# Antibody recognition of a bacterial AMP-binding enzyme

The target was a bacterial AMP-binding enzyme. Its site comprised an exposed loop, the helix following it and a neighbouring strand, and the binder was an antibody Fv. All structures and effects on binding described here were computed, and none was tested by experiment.

Target sequence: GPFDVESALIEHPAVIEAAVIGKPDPERTELVKAFVVLQPQFRADAALAEELKQHVRKRLSAHAYPREVEFVDELPKTPSGKIQRFLLRNQEIAKAQAGVN

Starting design: VH: EVKLVESGGGLVKPGGSLKLSCAASGFTFSDYIMSWIRQTPEKRLEWVATILQYLGSTYYPDSVKGRFTISKDNARNTLYLQMSSLRSGDTALYYCTRDGTRYSGLDVWGQGTTVTVSS VL: DVLMTQTPLSLPVSLGDQASISCRSSQSLQDSSGNNYLEWYLQKPGQSPKLLIYKGSDRASGVPDRFSGSGSGTDFTLKISRVEAEDLGVYYCFQVAHLPYTFGSGTKLEIK

Binder residues carry H: for the heavy chain or L: for the light chain, numbered sequentially along each. Target residues have no prefix.

In the starting model, CDR-H2 lay against the helix at Ala47, Leu48 and Glu51, while CDR-H3 followed the loop from Pro40 to Ala44. CDR-L3 met Asp45 and Ala46, and CDR-L1 reached Glu70 on the strand. Arg43 formed salt bridges with H:Asp99 and L:Glu39.

## The helix face and the light-chain flank

In trial 1, introducing H:p.Gln53Phe/H:p.Ser57Phe greatly weakened predicted binding. H:Gln53 had hydrogen-bonded to the Gln41 backbone, and H:Ser57 to Glu51. Phenylalanine side chains could supply neither bond, a plausible cost, although the variant could not be placed reliably.

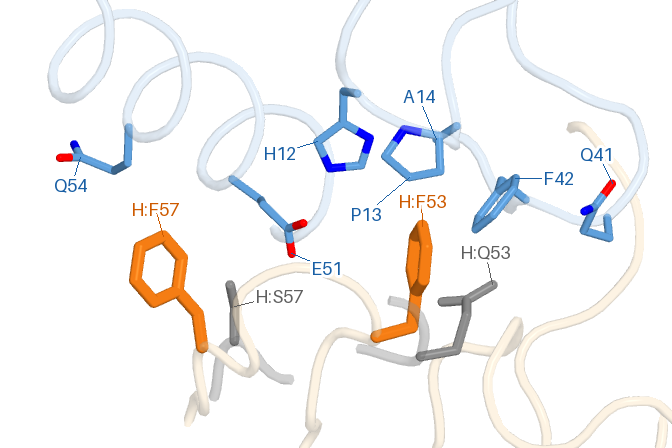
H:p.Gln53Phe/H:p.Ser57Phe near Gln41, Phe42 and Glu51, with old side chains gray, new ones orange and target residues blue. Only one of the repeated predictions is pictured each time, with dashes for its possible hydrogen bonds; the text counts only contacts that most of the models share.

In trial 2, L:p.Ser28Asn/L:p.Val96Ile made the Fv a better predicted binder than the starting design, and both changes were kept. Like valine, L:Ile96 rested against Arg43 and Asp45 and shared a backbone hydrogen bond with Ala46. Light-chain position 28 made no lasting contact either way, and L:Ser33 lost a backbone bond to Glu70. The contacts did not explain the gain.

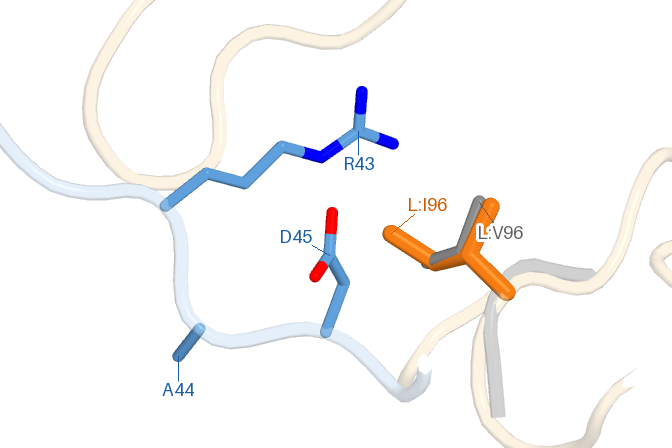
L:p.Val96Ile beside Arg43, Ala44 and Asp45.

Under H:p.Leu55Glu/H:p.Arg102His, in trial 3, computed affinity fell steeply. The leucine had lain against Glu51 and the arginine against Pro40. No dependable complex emerged. Repulsion between the new glutamate and Glu51 was possible, but could not be separated from the loss of arginine.

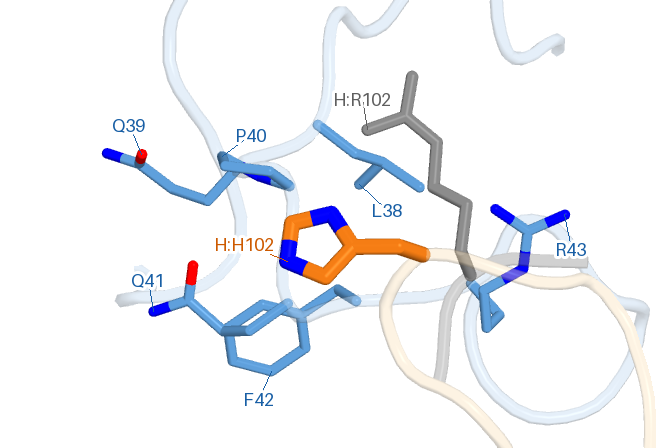
H:p.Arg102His beside the segment from Leu38 to Arg43.

In trial 4, H:p.Leu55Tyr/H:p.Ser57Asp seemed to hurt modelled binding badly. Both original residues had touched Glu51, and the variant's placement was uncertain. Aspartate replaced a hydrogen-bond donor with a negative charge, probably a poor partner for that glutamate.

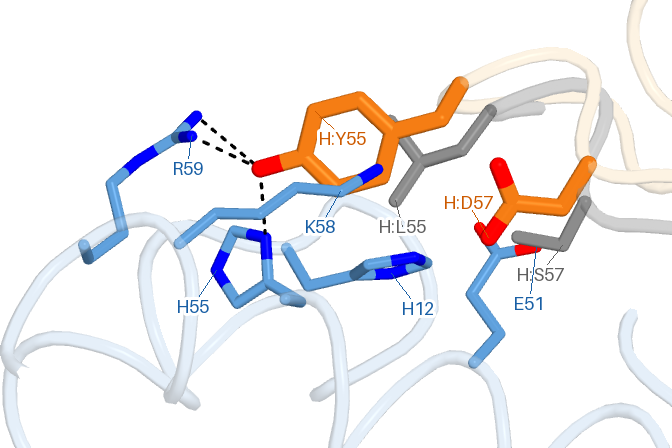
H:p.Leu55Tyr/H:p.Ser57Asp near His12, Glu51 and His55.

With H:p.Tyr103Glu/L:p.Asp31Asn, in trial 5, the Fv was predicted to bind more tightly, and both changes were carried forward. L:Asp31 had only grazed the strand, whereas asparagine settled against Glu70 and hydrogen-bonded to the Phe71 backbone. H:Glu103 gave up the tyrosine's contact with Ala44. A neutral amide plausibly suited the acidic surroundings better, though neither change was tested alone.

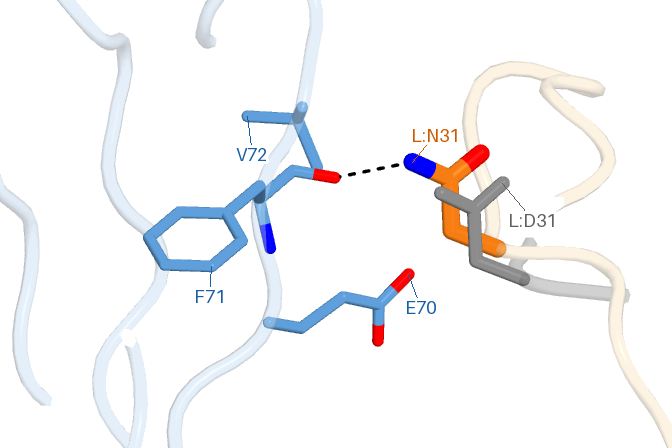
L:p.Asp31Asn beside Glu70, Phe71 and Val72.

With H:p.Leu55Asn/L:p.Tyr101Pro in place, in trial 6, the Fv fell far short of the best design so far in predicted binding. H:Leu55 had contacted His12 and Glu51, while L:Tyr101 had hydrogen-bonded to Asp45 and the Ala47 backbone. The new arrangement was unresolved, but proline lacked the tyrosine's hydroxyl and may also have distorted CDR-L3.

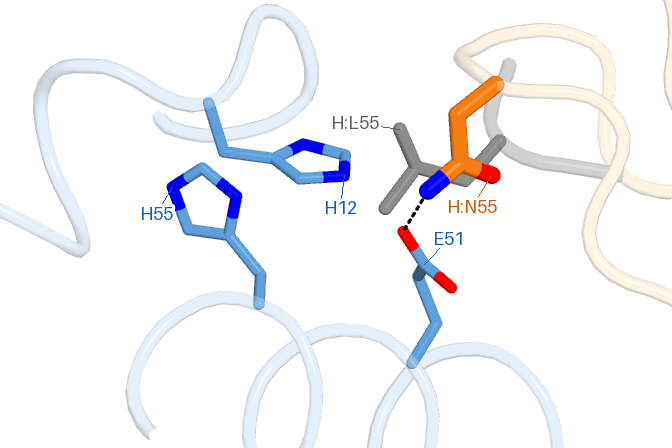
H:p.Leu55Asn among His12, Glu51 and His55.

When trial 7 introduced H:p.Leu55Tyr/H:p.Thr101Tyr, predicted binding weakened. H:Tyr55 preserved the leucine's contacts and added packing and a hydrogen bond with His55. H:Tyr101, however, only brushed Pro40 and Gln41, where threonine had sat against Gln41. The looser fit on the loop may have outweighed the added helix contact.

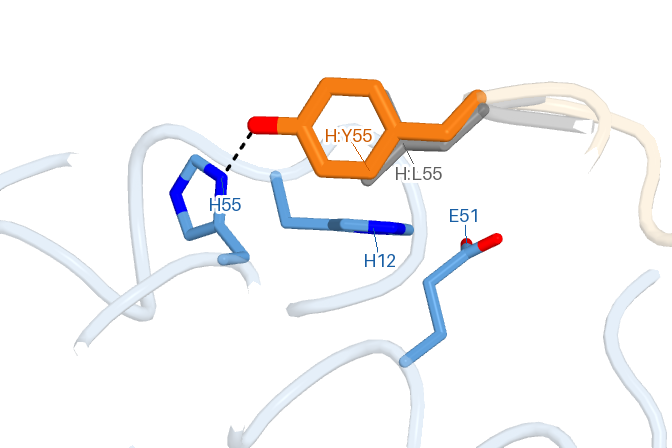
H:p.Leu55Tyr among His12, Glu51 and His55.

## The junction of loop and helix

In trial 8, H:p.Leu55Ile/L:p.Ile96Phe gave a predicted binder about equivalent to the best design so far, and the pair was not kept. L:Phe96 added contact with Arg43 while retaining Asp45 and the backbone bond to Ala46. H:Ile55 held Glu51 but lost His12, and H:Tyr54 exchanged His12 for Phe42. Gains and losses may have cancelled.

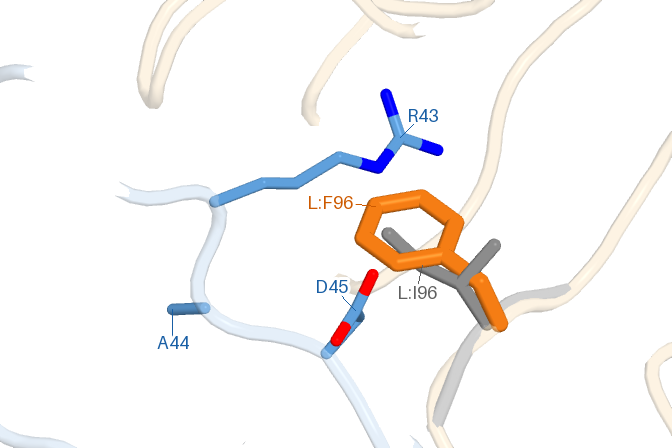
L:p.Ile96Phe beside Arg43, Ala44 and Asp45.

Under L:p.Ala97Leu/L:p.Leu99Thr, in trial 9, expected affinity dropped sharply. L:Ala97 had skimmed Ala46, and L:Leu99 had packed against it. Without a trustworthy structure, crowding at the first position and lost nonpolar contact at the second remained conjectures.

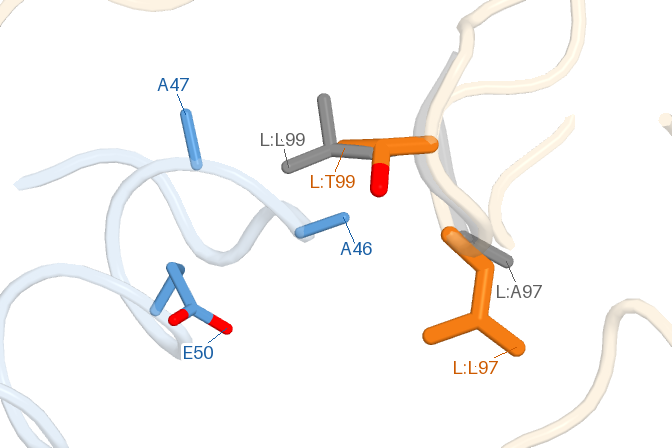
L:p.Ala97Leu/L:p.Leu99Thr, overlaid on the earlier design's pose, near Ala46, Ala47 and Glu50.

In trial 10, H:p.Tyr59Lys/H:p.Gly105Asn appeared to do great harm to computed binding. H:Tyr59 had covered Ala47 and Glu50 and bonded to the Glu51 backbone, while H:Gly105 lay just within reach of Arg43. No clear binding mode remained. Lysine, despite the nearby acids, may have been a poor substitute for the ring, or asparagine may have lacked room.

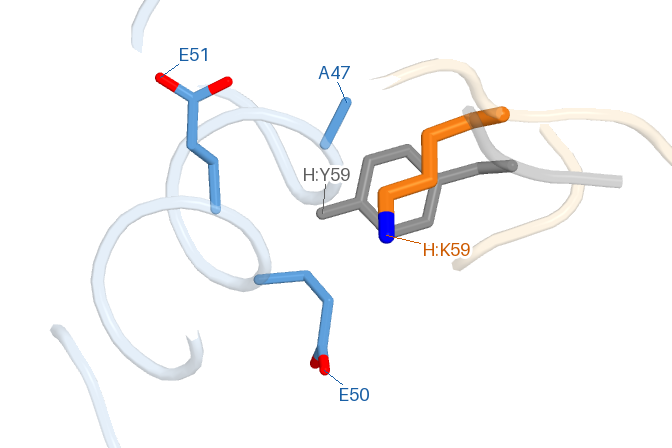
H:p.Tyr59Lys beside Ala47, Glu50 and Glu51.

With H:p.Tyr54Leu/H:p.Arg102Tyr, in trial 11, the Fv was predicted to bind far less tightly. H:Tyr54 had leaned on His12 and Pro13, and H:Arg102 had bonded to the backbones of Leu38 and Pro40. Two separate patches were altered, and the uncertain model could not show which mattered more.

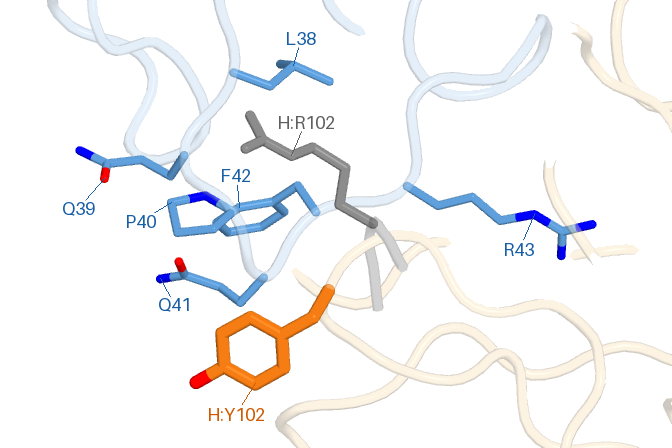
H:p.Arg102Tyr beside the segment from Leu38 to Arg43.

Carrying L:p.Asn31Ser/L:p.Leu99Trp, in trial 12, the Fv greatly underperformed the best design so far in the predictions. L:Asn31 had bonded to the Phe71 backbone and L:Leu99 had covered Ala46. Serine may have been too short and tryptophan too bulky, but no reliable geometry was available to confirm either idea.

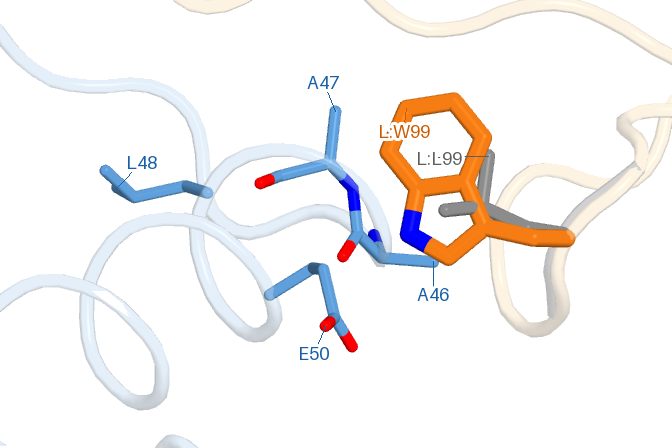
L:p.Leu99Trp, overlaid on the earlier design's pose, near Ala46, Ala47, Leu48 and Glu50.

When H:p.Gly100Ile/L:p.Ala97Pro was introduced in trial 13, modelled binding was much weakened. The original residues had made only glancing contact with Arg43 and Ala46, respectively, yet the variant found no convincing position. Their small size or backbone preferences may have supported the shapes of both CDR3 loops.

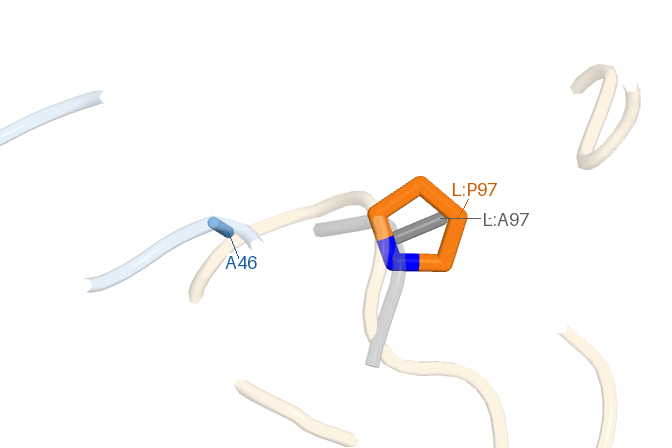
L:p.Ala97Pro beside Ala46.

In trial 14, H:p.Leu52Trp/H:p.Asp99Val made the Fv a far poorer predicted binder. H:Leu52 had fitted against Ala47, Leu48 and Glu51, and H:Asp99 had paired with Arg43 while lying near the like-charged Asp45. The new complex was ill defined. Tryptophan may have crowded the helix, while valine removed both an attraction and a repulsion.

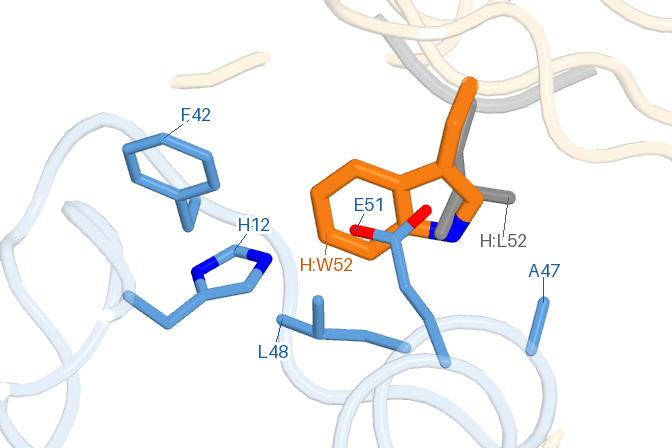
H:p.Leu52Trp, overlaid on the earlier design's pose, near Phe42, Ala47, Leu48 and Glu51.

## The loop backbone and the neighbouring strand

Under H:p.Tyr59Ile/H:p.Arg102Lys, in trial 15, predicted affinity moved far downward. The tyrosine had bonded to the backbone of Glu51 and the arginine to that of Leu38. The variant's contacts could not be assigned, but isoleucine had no hydroxyl, and lysine kept arginine's charge without its reach or its array of donors.

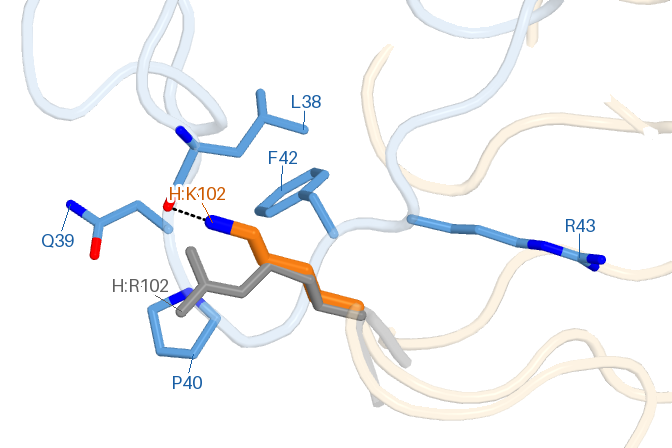
H:p.Arg102Lys near Leu38, Pro40 and Phe42.

In trial 16, L:p.Asn31Ser/L:p.Ser32Asp seemed to hurt computed binding. L:Ser31 lost the bond to Phe71. L:Asp32 traded hydrogen bonds with Glu70 for salt bridges to Lys33 and Lys95, but sat near the negative Glu70 and Glu92. Elsewhere, H:Arg102 paired with Asp73, L:Ser33 bonded to Glu70, and H:Thr101 left Gln41. The new salt bridges apparently did not repay the lost contacts and added repulsion.

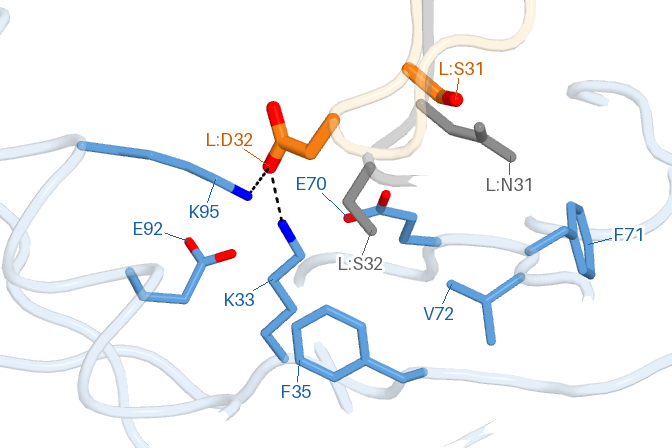
L:p.Asn31Ser/L:p.Ser32Asp near Lys33, Glu70, Phe71, Glu92 and Lys95.

With H:p.Ser30Lys/H:p.Ile33Ser, in trial 17, the Fv was predicted to bind much more tightly, and both changes were kept. Neither new residue touched the target steadily; of the old pair, only H:Ile33 had grazed it, at Arg43 and Asp45. H:Arg102 gained a backbone-to-backbone bond with Phe42, while H:Asp99 lost both its salt bridge to Arg43 and its proximity to Asp45. The benefit was probably indirect, perhaps a resettling of CDR-H3, and could not be assigned to either change.

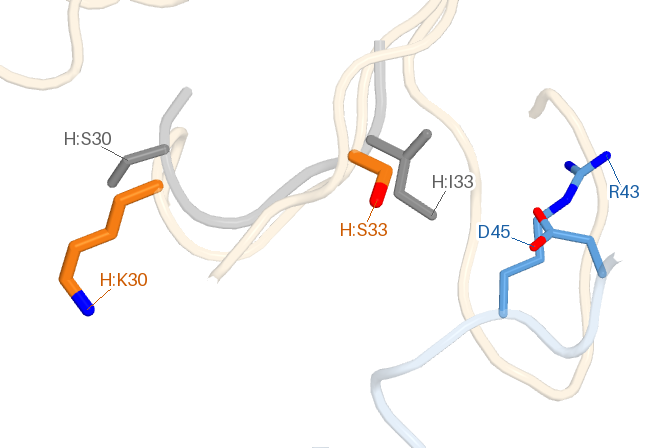
H:p.Ser30Lys/H:p.Ile33Ser shown with Arg43 and Asp45.

With H:p.Leu52Asn/H:p.Arg102Gly in place, in trial 18, the Fv trailed the best design so far in predicted binding. H:Asn52 gained hydrogen bonds to Glu51 and the Ala47 backbone but lost Leu48. Of the arginine's contacts, H:Gly102 retained only the backbone bond to Pro40. H:Asp99 returned to Arg43 and Asp45, and L:Ser33 bonded to the Asp73 backbone. The added polar contacts seemingly failed to replace the lost packing and loop bonds.

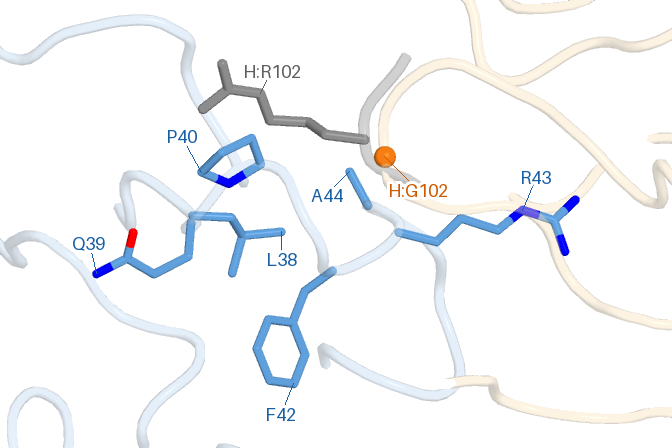
H:p.Arg102Gly near Leu38, Pro40 and Phe42.

## The interface as a whole

The best design overall came from trial 17 and was predicted to bind far better than the start. It combined L:p.Ser28Asn/L:p.Val96Ile, H:p.Tyr103Glu/L:p.Asp31Asn and H:p.Ser30Lys/H:p.Ile33Ser.

Final design: VH: EVKLVESGGGLVKPGGSLKLSCAASGFTFKDYSMSWIRQTPEKRLEWVATILQYLGSTYYPDSVKGRFTISKDNARNTLYLQMSSLRSGDTALYYCTRDGTRESGLDVWGQGTTVTVSS VL: DVLMTQTPLSLPVSLGDQASISCRSSQNLQNSSGNNYLEWYLQKPGQSPKLLIYKGSDRASGVPDRFSGSGSGTDFTLKISRVEAEDLGVYYCFQIAHLPYTFGSGTKLEIK

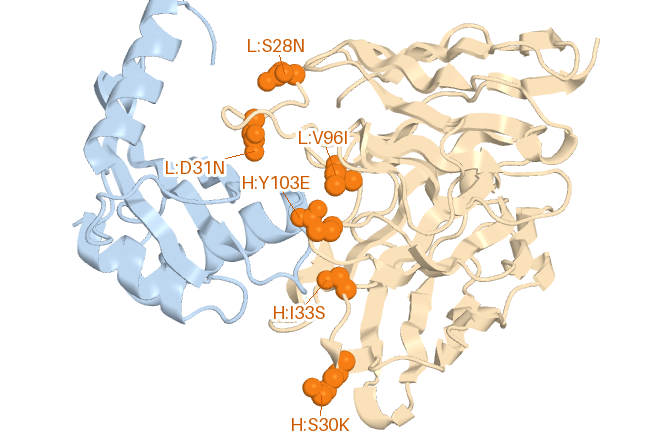
The final complex, with the target pale blue, the binder pale orange and side chains differing from the start as orange spheres.

Because changes came in pairs, preferences at single positions remained inferences. On the helix, the predictions favored medium-sized aliphatic side chains at H:Leu52 and H:Leu55, a small hydrogen-bond donor at H:Ser57 and a hydroxyl-bearing ring at H:Tyr59. Along the loop and its junction with the helix, they favored H:Arg102 bonding to the target backbone, a compact H:Thr101, hydrophobic packing from L:Ile96 and L:Leu99, and L:Tyr101 bonding to Asp45. L:Glu39, never varied, retained its salt bridge to Arg43. Beside Glu70, neutral polar residues were preferred at L:Asn31 and L:Ser32, and just outside the contact surface the pair H:Lys30 and H:Ser33 was favored.

The predictions disfavored designs that placed acids beside Glu51 or Glu70, enlarged the small CDR3 residues, put proline into CDR-L3 or removed the tyrosines that bonded to the helix. Extra hydrogen bonds and salt bridges brought no predicted gain when they came at the expense of the close fit along the target's loop.